# Mutations in a minibinder against AlpA

The target is the putative DNA-binding transcriptional regulator AlpA from Actinomycetes.

Target sequence: MEAQKPEWITQDEYAKVAEVSVSTIKRWAKKGYGPQPHRWGPRRVRYDKAEVLEYLRTGEKCAS

Starting binder sequence: MSVARARRIMLRRLRREGRRGDAPGLPRVMRELRRAARRSRSAREWRRAAARVRRRHPRVMDRAALEHPERYVALHALIHGVARLVEQ

Modelled complex:
């Protein structure tokens, strides 16, 4: 089974789907809750949409 | 799975989450969500009613998301998972 090409979403898009503030998303990442951000450069943070939706479906802490 | 069975499962889980005392205000939110679940006849009605409950308790929800992310995400997953089970 081939891995699908990731669909990337911004912090703002993640916050909208999770129904929280962007500030909350940043704090979650800092504490290790949920998917970790992928940095494409300064102030260019992206999340893998599939990882975000899986976290929001299961409620499981995403630790590496 | 029938709508009635999905509602019963959700009501049980909402009650269980409401008994945990580590997130101030969430027990009240859970009680209001249980009440909404008993009244809702469709996934759409449920989603609208749940959204109204959240809007009535903005500080509780914000605090839960910041200080109790596991609880917040479990609640979020419950709300949207039930809607999926009862067919939209």
């Amino acid at each position: 089974m081939e891995a699908q090409k990731p669909e990337w979403i911004t912090q703002d898009e993640y916050a909208k789907v999770a129904e929280v503030s962007v500030s909350t998303i940043k704090r979650w990442a800092k504490k290790g809750y949920g998917p970790q951000p992928h940095r494409w450069g300064p102030r260019r943070v992206r999340y893998d949409k599939a990882e975000v939706l899986e976290y929001l479906r299961t409620g499981e802490k995403c630790a590496s | 799975m029938s709508v009635a069975r999905a509602r019963r499962i959700m009501l049980r889980r909402l009650r269980r989450e409401g008994r945990r005392g580590d997130a101030p205000g969430l027990p009240r939110v859970m009680r209001e969500l249980r009440r909404a679940a008993r009244r809702s006849r469709s996934a759409r009605e449920w989603r609208r009613a749940a959204a109204r409950v959240r809007r009535r308790h903005p500080r509780v929800m914000d605090r839960a998301a910041l200080e109790h992310p596991e609880r917040y995400v479990a609640l979020h997953a419950l709300i949207h998972g039930v809607a999926r089970l009862v067919e939209q």

All structures and binding effects described here are computational predictions, not measurements.

## E70->Y, Y72->W and A77->Y

Predicted binding with E70->Y, Y72->W and A77->Y worsens greatly relative to the starting design, which remains the current lead. In the lead's helix 5, E70 rests against target Y33 and A77 against target R57. Binder Y72 lies on target V20 and W28 and hydrogen-bonds to the backbone of A18 and E19. The mutant cannot be placed reliably on the target. Three larger side chains may crowd this helix face, but their effects cannot be separated.

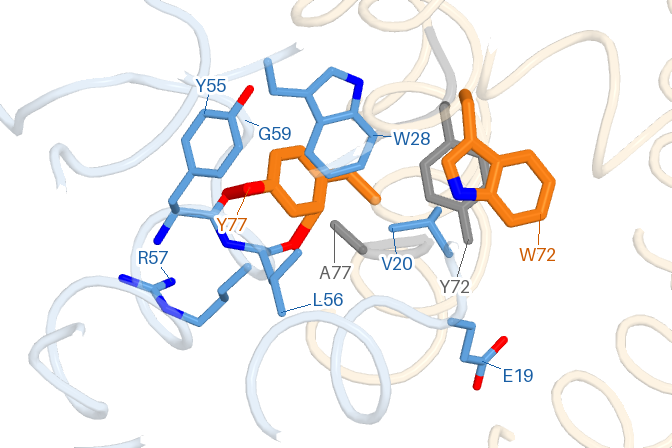
Y72->W and A77->Y near target E19, V20, W28 and R57, with old side chains in gray, new ones in orange and target residues in blue. Each close-up shows one of several predicted models, with close polar atoms joined by dashes; a bond that most other predictions lack is treated as absent in the text.

## P58->R

If P58->R is made, the binder is expected to bind about as well as the current lead. This helix 4 position makes no lasting target contact as either proline or arginine, which may explain why so different a side chain is tolerated. The mutation is not carried forward.

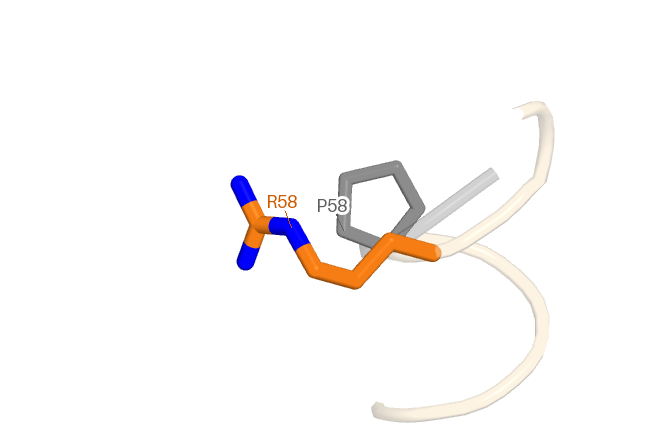
P58->R, with no target residue near enough to be drawn.

## A65->N

Compared with the current lead, A65->N gives far worse predicted binding and is discarded. Binder A65, in helix 4, hydrogen-bonds through its backbone to target W28. Asparagine has the same backbone groups, yet the mutant has no well-defined bound position. Its larger, polar side chain may fit poorly where the main chain approaches the tryptophan.

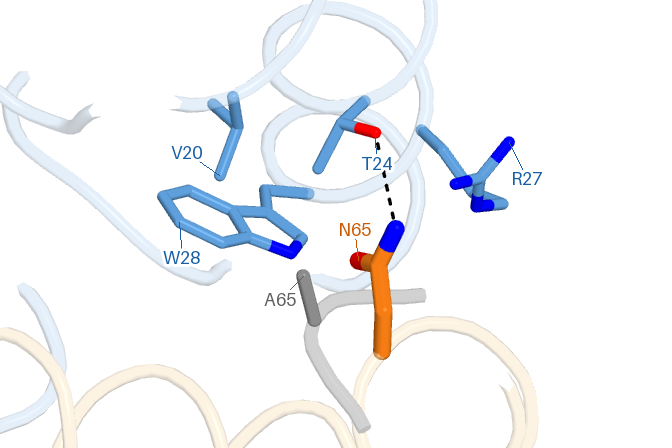
A65->N with target V20, T24, R27 and W28.

## A65->V, V73->Y and H76->V

Introducing A65->V, V73->Y and H76->V sharply lowers predicted affinity, so the current lead stays. In its helix 5, V73 nestles among target W28, Y55, L56 and G59, while H76 touches target A18, E19 and L56 and hydrogen-bonds to E19 and the V17 backbone. No dependable complex emerges for the mutant. Tyrosine may overfill the largely hydrophobic site at 73, and valine cannot supply histidine's side-chain hydrogen bonds, although neither change is tested alone.

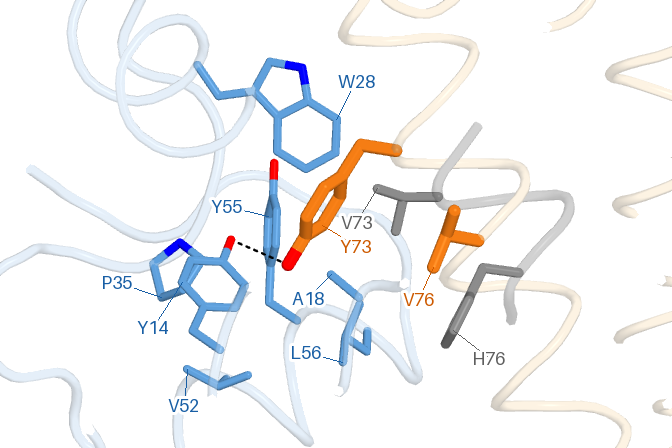
V73->Y and H76->V among target residues including A18, W28, Y55 and L56.

## P69->K

Modelled binding with P69->K worsens greatly, and proline is retained. Binder P69, at the start of helix 5, sits against target W28 and Y33. Proline's compact ring suits aromatic surfaces and is well accommodated in a helix's first turn. A flexible, charged lysine plausibly gives up both advantages, though the mutant's placement is too uncertain to show this.

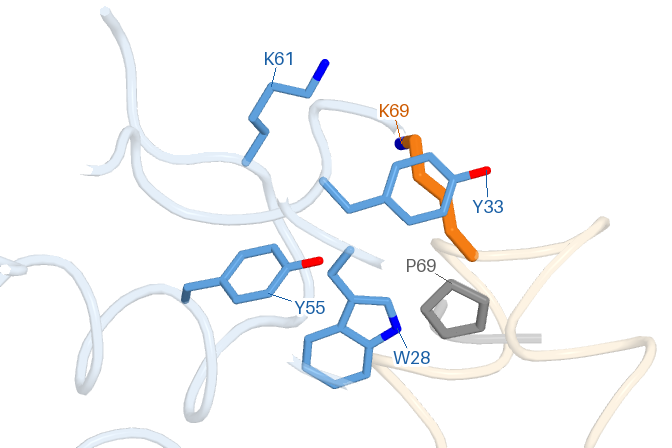
P69->K with target W28, Y33, Y55 and K61.

## E70->L, Y72->F and R84->Q

If E70->L, Y72->F and R84->Q are made, the binder is predicted to bind far worse, and none is kept. Glutamine removes a helix 5 positive charge that lies near target R57, which in principle should help, yet no reliable bound structure results. Phenylalanine lacks the hydroxyl with which binder Y72 can bond to the target backbone, and leucine changes the group facing target Y33. The missing hydroxyl is a plausible cause, but it is not isolated.

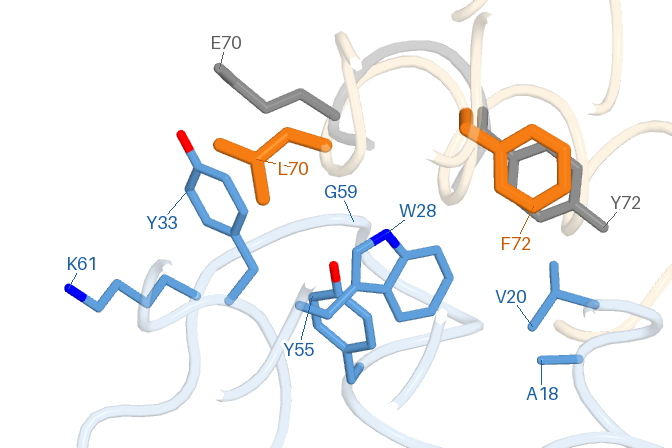
Y72->F and E70->L near target residues including A18, V20, W28 and Y33.

## R54->H, P69->T and H76->V

Against the current lead, the design with R54->H, P69->T and H76->V is computed to be far worse and is dropped. Binder R54 reaches from helix 3 to target E19, lying against it, forming a salt bridge and hydrogen-bonding to its backbone. Histidine is shorter and mostly uncharged. The design also gives up the H76 side chain that bonds to the same glutamate, and the proline beside the target's aromatic rings. With no trustworthy complex to inspect, any of these losses could be responsible.

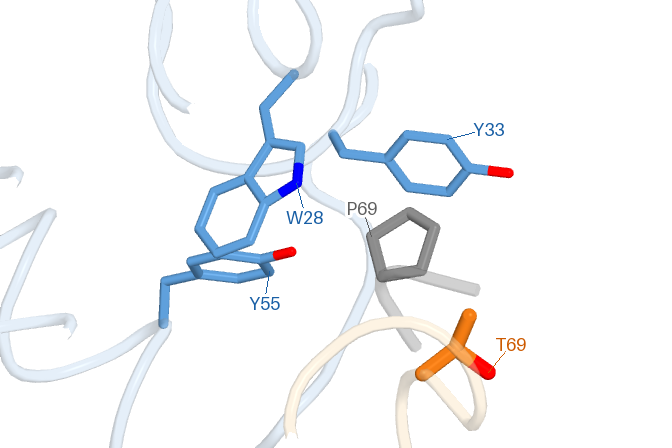
P69->T, overlaid on the earlier design's pose, with target W28, Y33 and Y55.

## A65->V, Y72->F and V73->P

Introducing A65->V, Y72->F and V73->P greatly lowers expected affinity, leaving the current lead in place. All three original residues contact target W28, and the mutant's contacts cannot be assigned. Proline inside helix 5 removes a backbone hydrogen-bond donor and may distort the helix. The lost hydroxyl at 72 and the branched side chain at 65 may also contribute.

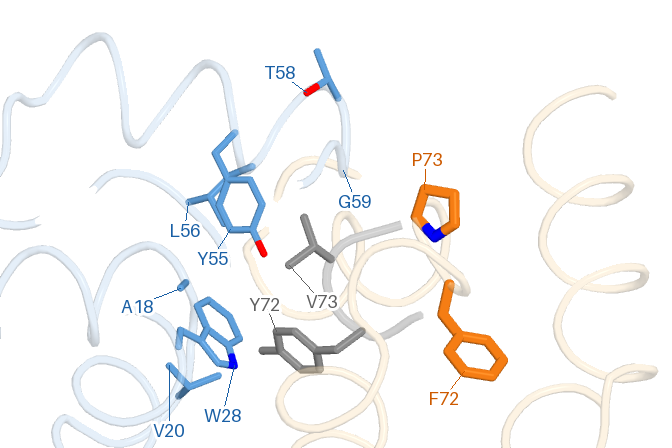
Y72->F and V73->P, overlaid on the earlier design's pose, near target A18, V20, W28, Y55 and L56.

## R54->I, V73->M and A77->S

Predicted binding with R54->I, V73->M and A77->S falls steeply, and the mutations are set aside. The binder's position on the target becomes uncertain, so explanations rest on chemistry. Isoleucine cannot form the salt bridge to target E19, methionine needs more room than valine beside target W28 and L56, and serine favors a helix less than alanine does. Their individual costs are unknown.

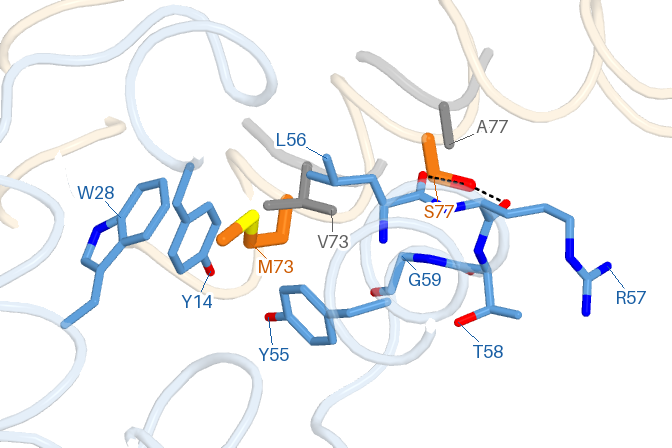
V73->M and A77->S near target residues including W28, Y55, L56 and R57.

## Y72->N, V73->W and H76->L

If Y72->N, V73->W and H76->L are made, binding is expected to be far weaker, so the current lead is unchanged. These mutations rebuild the central contact face of helix 5 and leave no convincing bound arrangement. Asparagine lacks tyrosine's reach and ring, tryptophan may be too large for the valine site, and leucine has no polar group to offer target V17 or E19. Both shape and hydrogen bonding probably suffer.

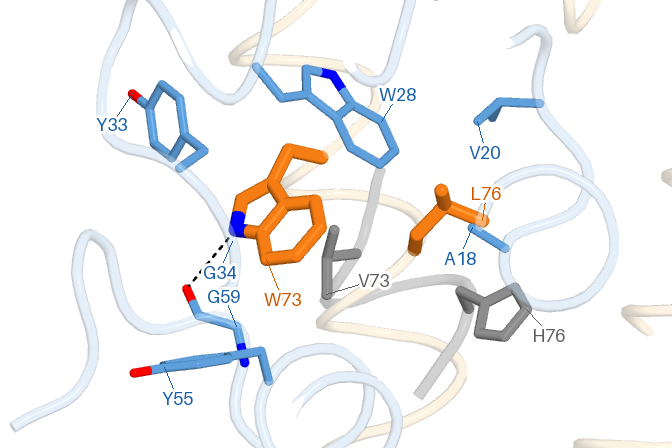
V73->W and H76->L near target residues including A18, V20, W28, Y33 and Y55.

## A65->K

Relative to the current lead, A65->K gives worse predicted binding and is not adopted. Lysine keeps the backbone hydrogen bond to target W28, adds one to the backbone of target E19 and touches target V20. However, binder R54 loses its packing against E19 and its bond to that backbone, and binder L66 loses contact with target T24. Lysine appears to compete with R54 for the same part of the target, so the new contacts may cost more than they provide.

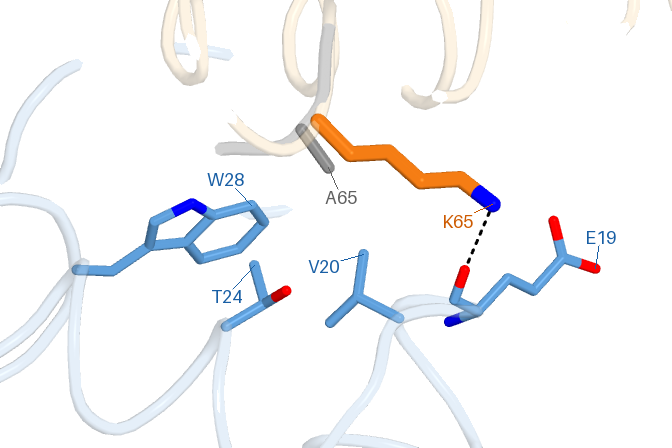
A65->K with target E19, V20, T24 and W28.

## A77->L

Introducing A77->L lowers modelled affinity by a wide margin, and alanine stays. In the current lead, this small helix 5 side chain lies against target R57, whereas the leucine design cannot be positioned with confidence. Both residues favor helices, so a lack of room seems a likelier cause than damage to the helix.

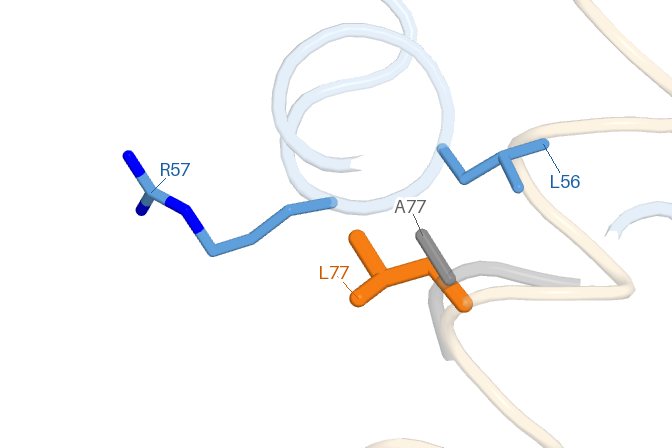
A77->L with target L56 and R57.

## R54->Q, Y72->R and R84->E

Computed binding with R54->Q, Y72->R and R84->E worsens greatly, and the design is discarded. Glutamine cannot make a salt bridge with target E19, and arginine replaces the aromatic ring on target V20 and W28 with a flexible, charged chain. Glutamate at 84 removes the like-charge pairing with target R57. No reliable complex is obtained, and the combined result does not reveal what each mutation does.

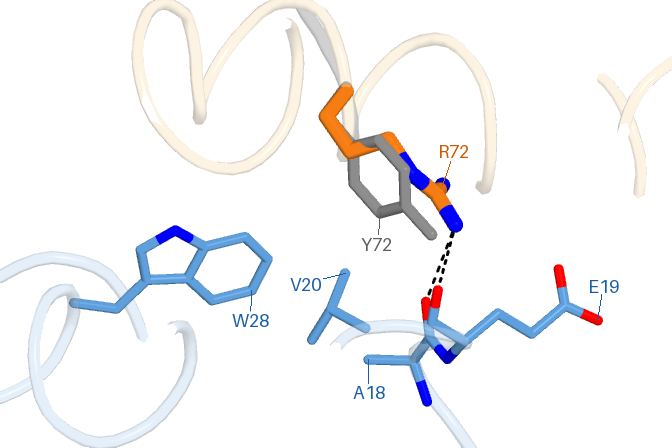
Y72->R with target A18, E19, V20 and W28.

## A65->F

If A65->F is made, the binder is predicted to bind far worse, and the current lead stands. The backbone bond to target W28 can no longer be assessed because the bound position is unresolved. Asparagine, lysine and phenylalanine differ widely in chemistry, yet each alone does worse than alanine, which suggests a size limit. Lysine may suffer least because it can bend away.

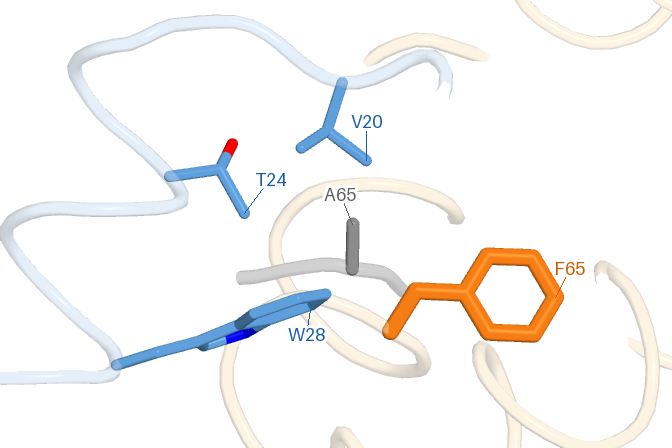
A65->F with target V20, T24 and W28.

## R7->F, H57->N and R84->E

Compared with the current lead, the design with R7->F, H57->N and R84->E is predicted to bind far better, and all three mutations are carried forward. Binder positions 7, in helix 1, and 57, in a loop, have no persistent target contact before or after. E84 has none either, but the positive charge near target R57 is gone. Elsewhere, binder loop residue R19 now lies against target T58 and hydrogen-bonds to its backbone, while binder V73 loses contact with target G59.

Relief of charge repulsion is a reasonable explanation, although the other two mutations could act through the binder's fold and none is isolated. The earlier designs that replace R84 also alter Y72, which may mask any benefit.

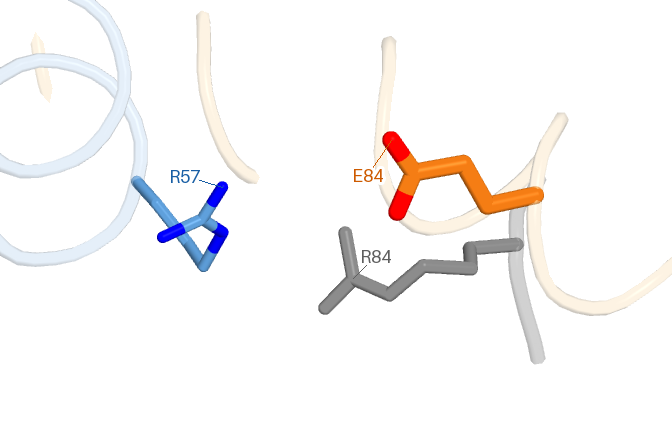
R84->E with target R57.

## P69->W

Introducing P69->W into the new lead sharply lowers predicted affinity, so proline is kept. Its contacts with target W28 and Y33 give way to a poorly defined complex. Since both a charged chain and a large aromatic ring fare badly here, the site probably depends on proline's compact shape or backbone constraint more than on hydrophobicity alone.

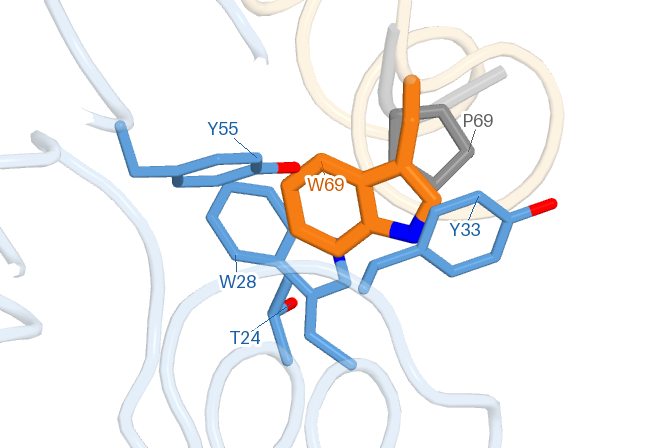
P69->W, overlaid on the earlier design's pose, with target T24, W28, Y33 and Y55.

## H68->A, E70->A and A83->G

Predicted binding with H68->A, E70->A and A83->G worsens, and none is retained. Shortening binder E70 removes its contact with target Y33, and binder R19 loses its hydrogen bond and packing with target T58. Loop position 68 and helix 5 position 83 make no consistent target contact in either design, although glycine may loosen the helix. The decline could therefore reflect both direct and indirect effects.

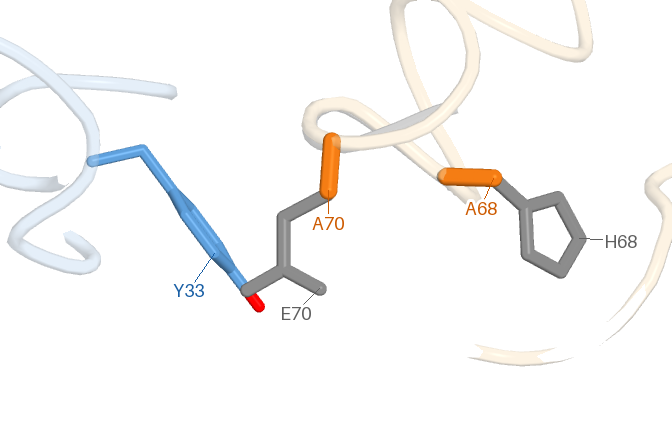
E70->A and H68->A with target Y33.

## G21->L

If G21->L is made, the binder is expected to bind better, and this design becomes the current lead. Neither glycine nor leucine at this loop position keeps up a contact with the target, so the contacts do not explain the gain. One possibility is that leucine restricts the flexibility of the loop near binder R19.

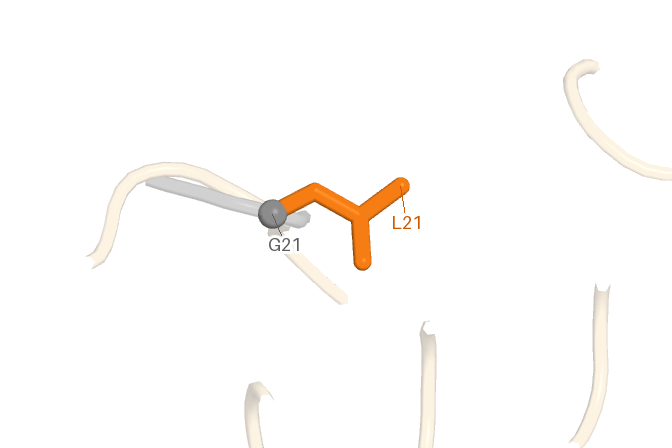
G21->L, with no target residue near enough to be drawn.

## Y72->D

Against the current lead, Y72->D gives far worse computed binding and is not kept. The mutant has no credible placement on the target. Aspartate is probably too short to reach the backbone of target A18 and E19, has no ring to cover V20 and W28, and may be repelled by E19. This single mutation supports the importance of the tyrosine, in agreement with every combined design that replaces it.

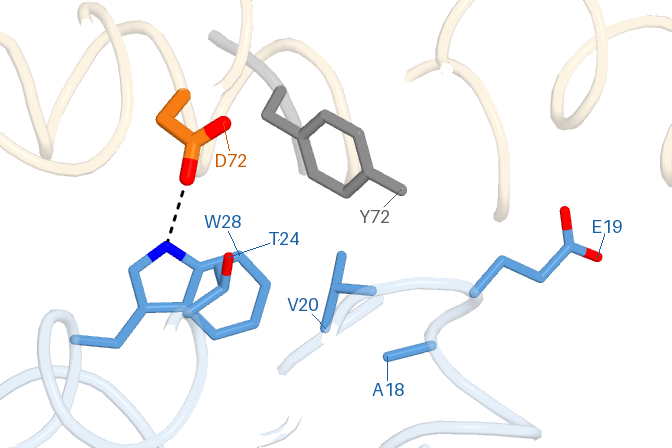
Y72->D with target A18, E19, V20, T24 and W28.

## R7->F, G21->L, H57->N and R84->E together

The best design overall carries R7->F, G21->L, H57->N and R84->E. It is predicted to bind far better than the starting design, and its interface is modelled with confidence.

Final binder sequence: MSVARAFRIMLRRLRREGRRLDAPGLPRVMRELRRAARRSRSAREWRRAAARVRRRNPRVMDRAALEHPERYVALHALIHGVAELVEQ

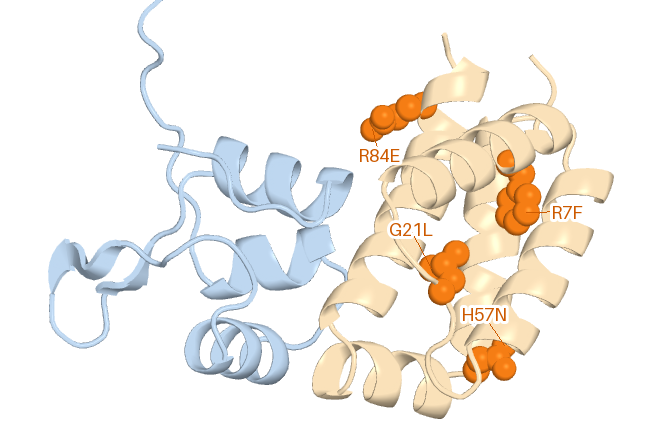
The whole final complex, with the target in pale blue, the binder in pale orange and side chains that differ from the start as orange spheres.

## What the predictions favor against AlpA

The predictions favor compact binder residues around target W28: alanine at 65, proline at 69 and valine at 73, with L66 alongside on target T24 and R27. Alanine is also preferred at 77, against target R57. Single mutations support the choices at 65, 69 and 77, whereas the evidence at 73 comes from combined changes and L66 is never varied.

Along target residues V17 to V20, the favored side chains supply hydrogen bonds. Binder Y72 combines an aromatic ring with a hydroxyl that can reach the target backbone, H76 bonds to target V17 and E19, and R54 provides a long, positive partner for E19. Further out, binder E70 meets target Y33, and binder R19 bonds to the backbone of target R57 and T58 in the final complex. Of these binder residues, only Y72 is tested alone.

The predictions argue against adding bulk at the close-fitting positions, removing the polar groups around target E19 and, more tentatively, keeping a positive charge at binder position 84 near target R57. They favor preserving the central contacts and adjusting their surroundings, since none of the retained mutations makes a lasting contact with the target itself.